Mutating a nanobody against a bacterial winged helix-turn-helix domain-containing protein

The target is a bacterial winged helix-turn-helix domain-containing protein: MYLDYNNRIAFHKNRKINLTVKEFDILFFLASYPGQVFTHRQIYETVWGKEYFCDEGNVTAHIGHIRKKIELDPRNPVFIQTVRGIGYKFAKK

The starting nanobody, numbered sequentially along its chain, is: EVQLVESGGGLVQAGGSLRLSCVASGITLSTVNLAWYRQPPGNERDWVATIFRSAGTYADSVKGRFTVSRDNAKNTLYLQMNSLEPEDTATYYCWDHINNIWGQGTLVTVSS

Modelled complex:
């Protein structure tokens, strides 16, 4: 999987993946720090650039949409992994 | 060639402050994400803080005490460290994840 930070373009298996701006930024942020667990608050504040007040479901919904686009089976993700009770991480290679 | 050079480390008493600098060459800082890591004596490198586009994100152990920022005109990343504790003692590195380039590190020692 290839991510072009400046143009916000993602490719997987030589195909362009159609990600929204927020979906790309979440994916790129997580993929930049493989193995590092980030909380919902950390992801939100980093990607939205503002203080987290409320809906953890906003980040969770975006992760779900990203998984549907990049994972072979979104229910058994291999790229973006859930760390139960904490948040999300991108898999180490 | 991309190079990152950290500076600003030293000996400081607990409760004190330091500002670390990471000067970049061979890249334009505004187009990359940089991070601060630290390696305590005898331990592995731990993530400290990231600046992503224009927002800072911090490890829980430093949140509220450390602030990451950058000055694009000087091509420099900063880490302002306040309320330092002995467990903050480490060699601090900046990292460019796009080019997978590390700096040489700057040692911070916090005495009790």
């Amino acid at each position: 999987m290839y991510l072009d930070y400046n143009n916000r373009i993602a490719f997987h298996k030589n195909r362009k993946i159609n990600l929204t701006v927020k979906e790309f930024d979440i994916l790129f942020f997580l993929a930049s720090y493989p193995g590092q667990v980030f909380t919902h608050r950390q992801i939100y504040e980093t990607v939205w650039g503002k203080e987290y007040f409320c809906d953890e479901g906003n980040v969770t919904a975006h992760i779900g949409h990203i998984r549907k686009k990049i994972e072979l089976d979104p229910r058994n993700p291999v790229f973006i992994q859930t760390v139960r009770g904490i948040g999300y991480k991108f898999a180490k290679k | 060639e991309v190079q990152l050079v950290e500076s600003g480390g030293g000996l400081v008493q607990a409760g004190g402050s330091l500002r670390l600098s990471c000067v970049a060459s061979g890249i334009t800082l505004s187009t990359v994400n940089l991070a601060w890591y630290r390696q305590p004596p005898g331990n592995e490198r731990d993530w400290v803080a990231t600046i992503f586009r224009s927002a800072g994100t911090y490890a829980d152990s430093v949140k509220g005490r450390f602030t990451v920022s950058r000055d694009n005109a000087k091509n420099t990343l900063y880490l302002q460290m306040n309320s330092l504790e002995p467990e903050d003692t480490a060699t601090y590195y900046c990292w460019d994840h796009i080019n997978n380039i590390w700096g040489q590190g700057t040692l911070v020692t916090v005495s009790s």

Structures and binding effects here are computed, so they are plausible estimates and not measurements.

What does G56A do in the binder's CDR2? It is predicted to be neutral, and the starting design remains the incumbent. Neither glycine nor alanine contacts the target steadily, although binder Tyr37 newly meets target Tyr33.

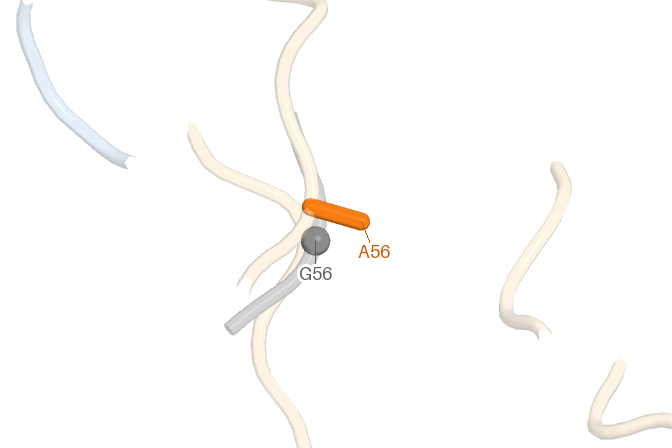
G56A, with the old side chain gray and the new orange; target residues, otherwise blue, are too distant to appear. Only one of the repeated predictions is pictured each time, with dashes for its possible hydrogen bonds; some don't hold up in repeat predictions, and the text doesn't count them.

How does H97R fare in CDR3? The mutant is predicted to bind worse. Binder His97 rests against target Ser32 and hydrogen-bonds to it. The longer, charged arginine may fit poorly there, but the mutant cannot be placed reliably.

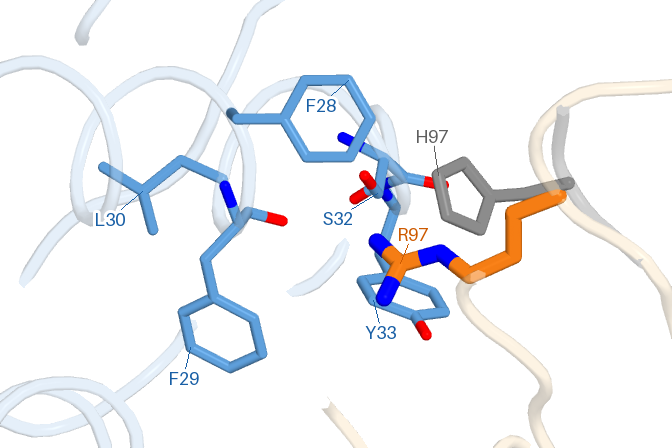
H97R overlaid on the incumbent's pose, near target Phe28, Ser32 and Tyr33.

What follows from T50N, R53K and Y58W together? The calculation disfavors them. In the incumbent, Thr50 touches target Tyr33, Arg53 hydrogen-bonds to target Tyr5 and pairs with Asp25, and Tyr58 has a backbone hydrogen bond with target Gln42. Lysine keeps arginine's charge but not its hydrogen-bonding geometry, though no single mutation can be blamed.

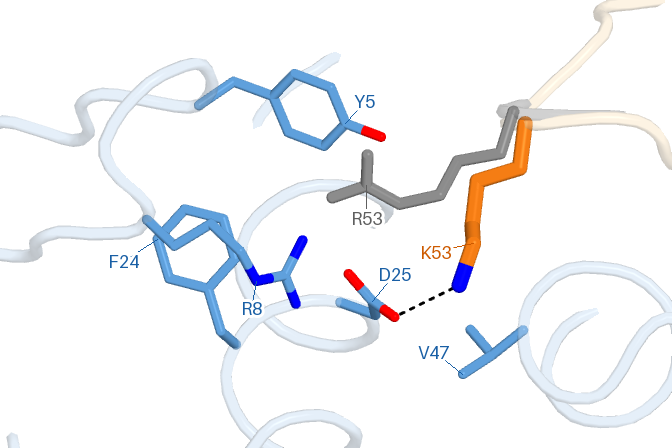
R53K beside target Tyr5, Arg8 and Asp25.

What about N33D, F52L and Y58W? This mutant is predicted to bind more weakly, and its placement is uncertain. Binder Phe52 nestles among target Tyr5, Asp25, Phe28, Phe29 and Thr46, a partly aromatic patch that leucine may fill less well. Aspartate also puts a charge where binder Asn33 hydrogen-bonds to target Tyr5.

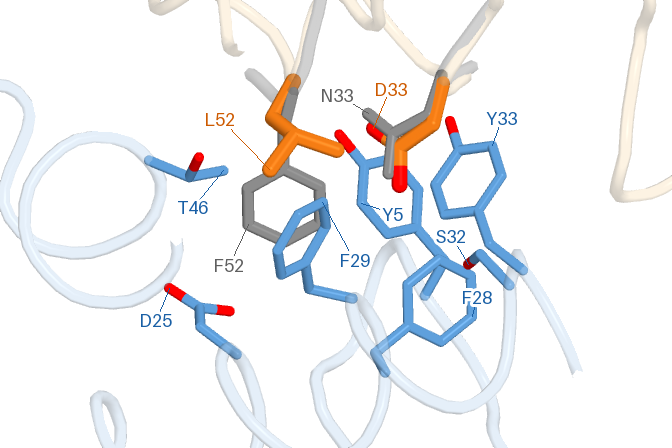
F52L and N33D overlaid on the incumbent's pose, near target Tyr5, Phe28 and Phe29.

And if N33D comes with F52W and H97Q? The combination is predicted to be deleterious. Tryptophan might crowd the space around binder Phe52, but the residues bonding to target Tyr5 and Ser32 change too. The effects cannot be separated, and no dependable structure emerges.

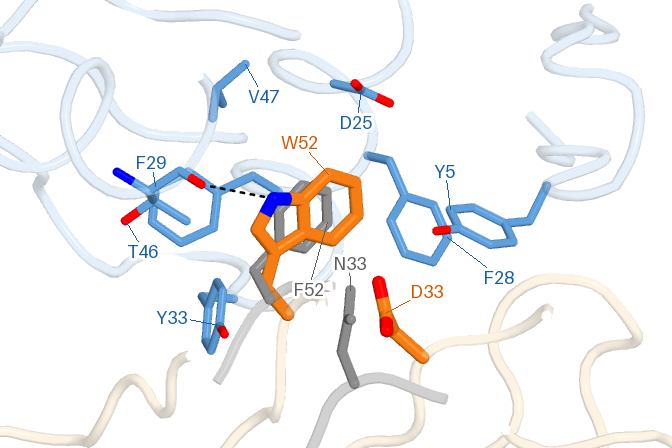
F52W and N33D with target Tyr5, Phe28, Phe29 and Tyr33.

Does L34G in CDR1 matter? Predicted binding is about the same, so the incumbent stays. Binder Leu34 only grazes target Tyr33, whereas glycine makes a backbone hydrogen bond with it. Binder Val32 gains contact with target Tyr5 while binder Ile98 leaves target Phe28, and these shifts may cancel.

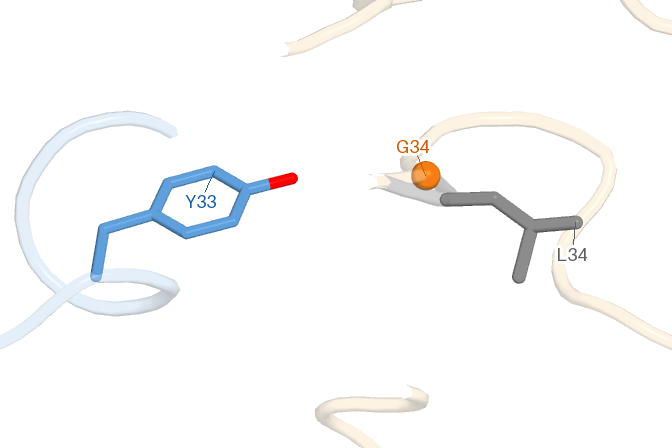
L34G next to target Tyr33.

How do L34F and F52Y perform as a pair? The modelled interface deteriorates, leaving no clear binding arrangement. Tyrosine adds a hydroxyl that may be costly to bury near target Phe28 and Phe29. Alternatively, the ring replacing binder Leu34 could disturb CDR1.

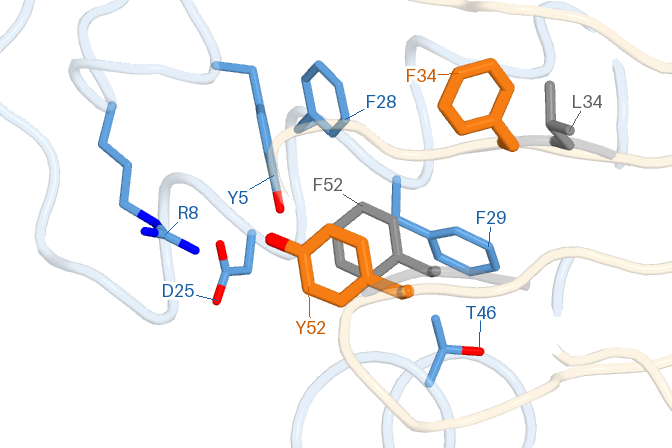
F52Y and L34F with target Tyr5, Asp25, Phe28 and Phe29.

What happens when CDR2 takes F52I, T57S and Y58L? Binding is predicted to weaken. The binder loses the ring lying against target Phe28 and Phe29, and the methyl group of its Thr57, a residue that touches target Gln42 and hydrogen-bonds to Thr46. Poorer packing is plausible, but the new contacts are unresolved.

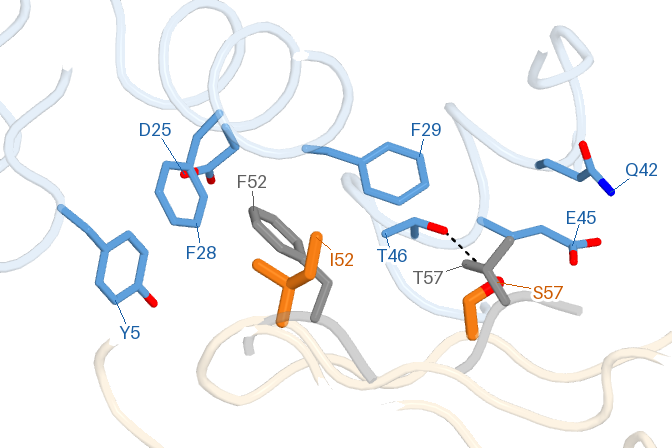
F52I and T57S among target Phe28, Phe29, Gln42 and Thr46.

What does H97Y do alone? It is disfavored by the calculation. Tyrosine can hydrogen-bond, but its hydroxyl lies farther out than histidine's nitrogens. Like arginine, it may be too large beside target Ser32, although no trustworthy pose confirms this.

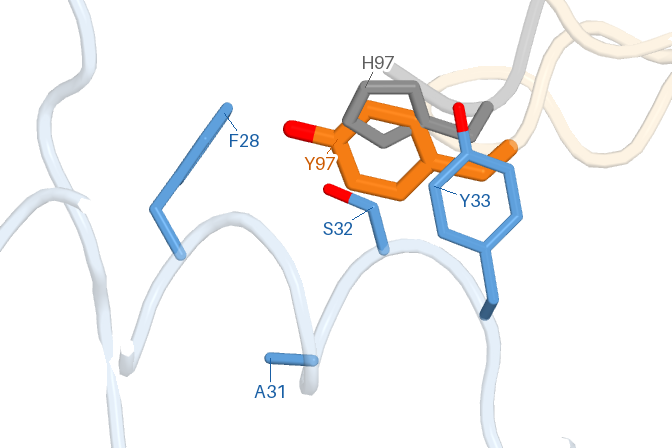
H97Y near target Phe28, Ser32 and Tyr33.

Where do N33L, A35W and F52Q lead? The mutant is predicted to bind worse. Leucine cannot reproduce the side-chain hydrogen bonding of binder Asn33, tryptophan adds bulk where little Ala35 meets target Tyr33, and glutamine offers the aromatic patch a polar amide. With the complex poorly defined, any could contribute.

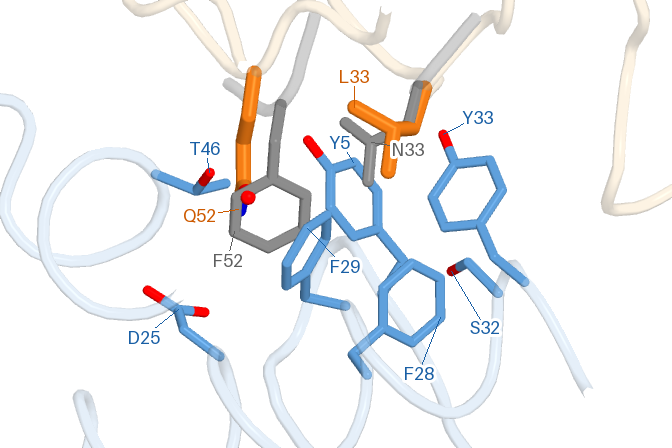
F52Q and N33L overlaid on the incumbent's pose, near target Tyr5, Phe29 and Tyr33.

What comes of V32W, F52R and R53F? They are predicted to be deleterious, and the mutant's position is unclear. Phenylalanine cannot keep binder Arg53's salt bridge to target Asp25, while arginine brings charge to the aromatic patch. Binder Val32, which merely brushes target Tyr5, also becomes much larger.

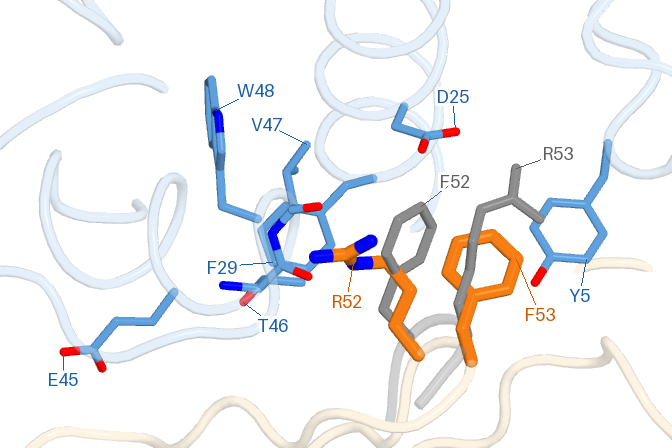
F52R and R53F overlaid on the incumbent's pose, near target Tyr5, Asp25 and Phe29.

How does the binder respond to T31I, F52K and H97Y? Its modelled interface deteriorates, with no settled geometry. Binder Thr31 has only marginal contact with target Tyr5 and Asn6. Suspicion falls more on H97Y, already disfavored alone, and on the charged lysine replacing binder Phe52.

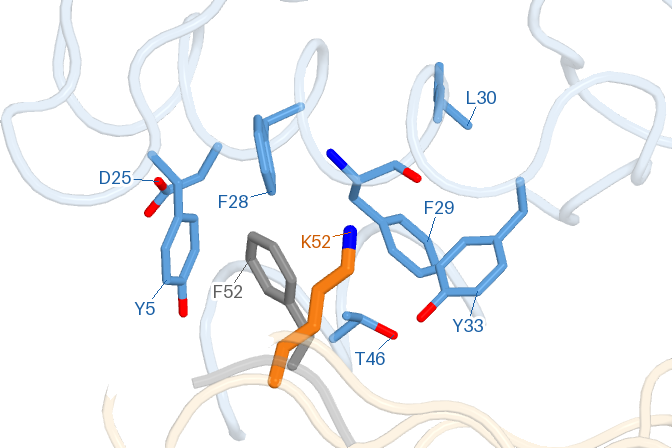
F52K overlaid on the incumbent's pose, near target Asp25, Phe28 and Phe29.

What if F52Q is paired with T57S? Weaker binding is predicted, and the new contacts cannot be read with confidence. Serine retains a hydroxyl that could bond to target Thr46, so losing binder Phe52's ring seems the likelier cause, though neither mutation is tested alone.

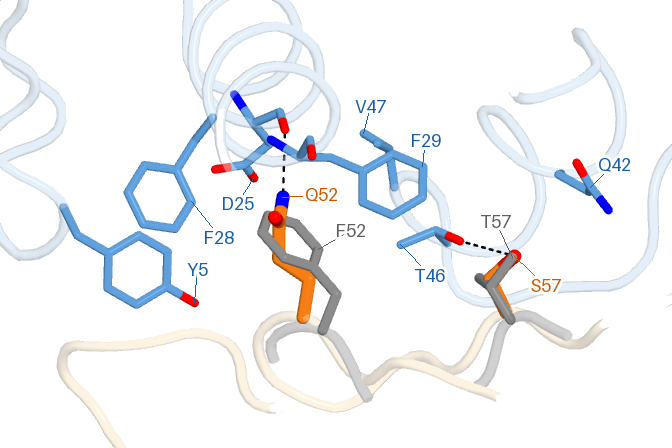
F52Q and T57S with target Phe28, Phe29, Gln42 and Thr46.

What is the effect of V32I, N33S and T50I? The mutant is predicted to bind better and becomes the incumbent. Where binder Thr50 touches only target Tyr33, Ile50 also reaches Phe29 and Phe38, suggesting that a larger nonpolar side chain suits these rings. Binder Ser33 hydrogen-bonds to target Tyr33, replacing asparagine's bond to Tyr5, which binder Ile32 still only skims. Elsewhere, binder Trp47 gains contact with target Gln42, and binder Ile98 loses target Phe28. The credit belongs to the set.

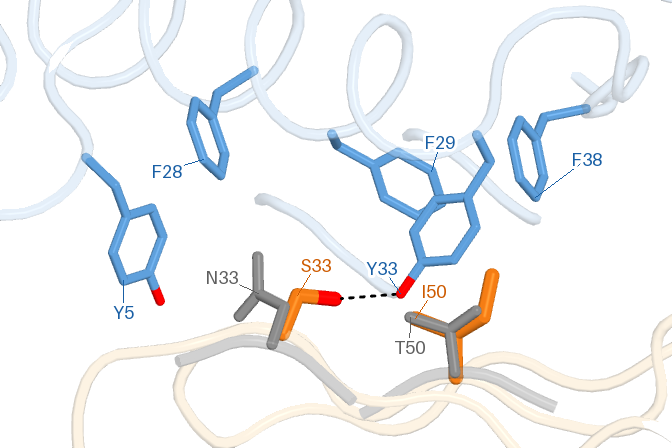
T50I and N33S among target Tyr5, Phe29, Tyr33 and Phe38.

What does H97Q do on this background? The mutant is predicted to bind far more tightly, and the mutation is kept. Glutamine preserves the hydrogen bond to target Ser32 and leans on Tyr33 instead of Phe28; its flexible, neutral amide may fit more easily than a ring or a long cation. Binder Ile32 settles against target Tyr5 and binder Ile98 regains Phe28, while binder Phe52 withdraws from target Tyr5 and Asp25. The earlier setback with H97Q therefore probably reflects its companions, N33D and F52W, or the different background.

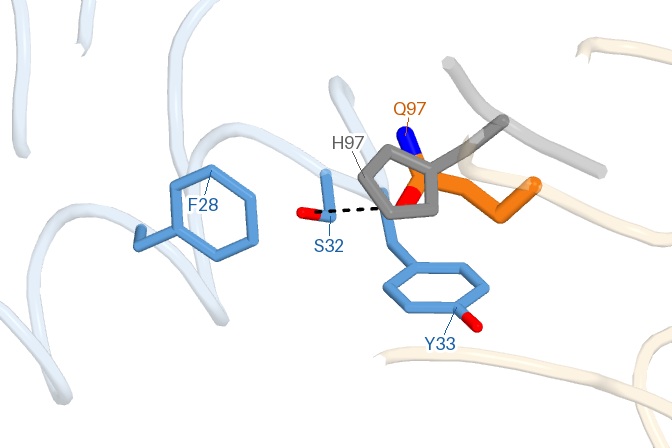
H97Q beside target Phe28, Ser32 and Tyr33.

How do L34Q and I98V fare? They are predicted to be beneficial, and both join the incumbent. Binder Gln34 scarcely reaches target Tyr33, just like leucine. The shorter Val98 gives up contact with target Phe28, and binder Gln97 no longer leans on target Tyr33. These contacts do not explain the gain.

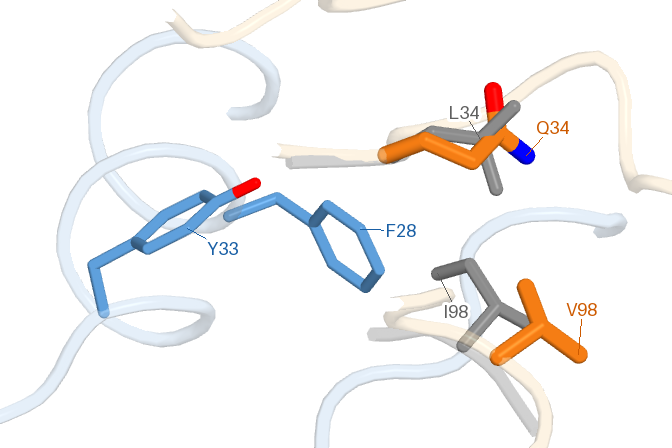
L34Q and I98V with target Phe28 and Tyr33.

What results from I32M, S33G and T57E? The mutant is predicted to bind far worse and is set aside. It alters binder Ile32, now lying against target Tyr5 and Phe28, and binder Ser33, the hydrogen-bond partner of target Tyr33. Glutamate in place of binder Thr57 might also repel nearby target Glu45, but without a credible pose this remains conjecture.

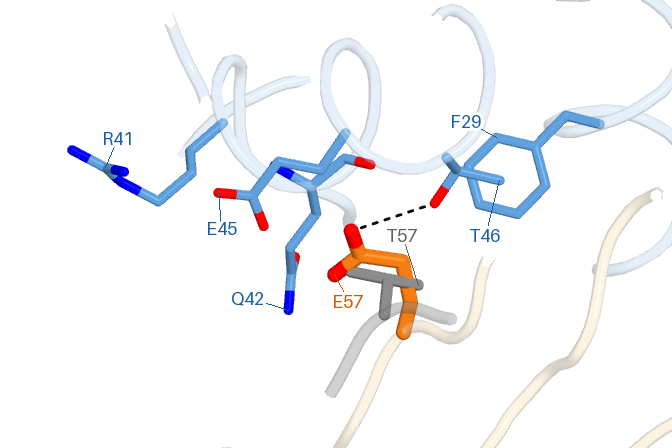
T57E near target Arg41, Gln42, Glu45 and Thr46.

The best design carries V32I, N33S, L34Q, T50I, H97Q and I98V. It is predicted to bind far better than the start, with moderate confidence in its interface.

Its sequence is: EVQLVESGGGLVQAGGSLRLSCVASGITLSTISQAWYRQPPGNERDWVAIIFRSAGTYADSVKGRFTVSRDNAKNTLYLQMNSLEPEDTATYYCWDQVNNIWGQGTLVTVSS

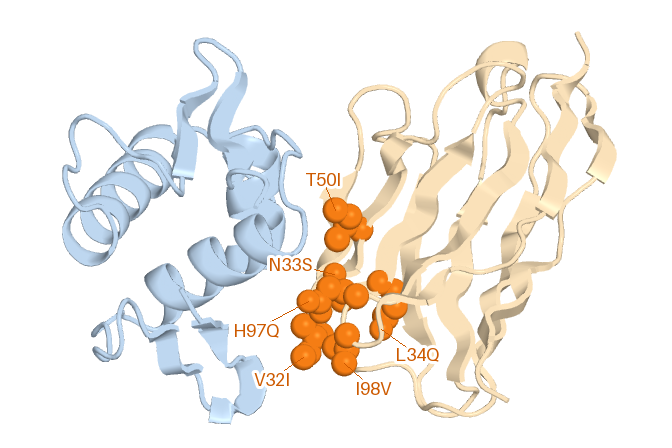
The final complex, with the target pale blue, the binder pale orange and the mutated side chains as orange spheres.

What, then, does this target want? The predictions favor nonpolar cover for its aromatic residues: binder Ile50 against target Phe29, Tyr33 and Phe38, binder Phe52 against Phe28 and Phe29, and binder Ile32 against Tyr5 and Phe28, supported by the binder's Ala35, Trp47 and Trp95. They also favor modestly sized, neutral hydrogen-bonding groups, with binder Ser33 facing target Tyr33 and, most clearly, binder Gln97 facing target Ser32. The modelled complex retains salt bridges from binder Arg53, Asp60 and Lys63 to target Asp25, Arg41 and Glu45, respectively.

The calculation disfavors arginine or tyrosine at binder position 97. It also disfavors every mutant that replaces the binder's Phe52 or Arg53, or puts an acid at position 33 or 57, although those warnings rest only on combined mutations.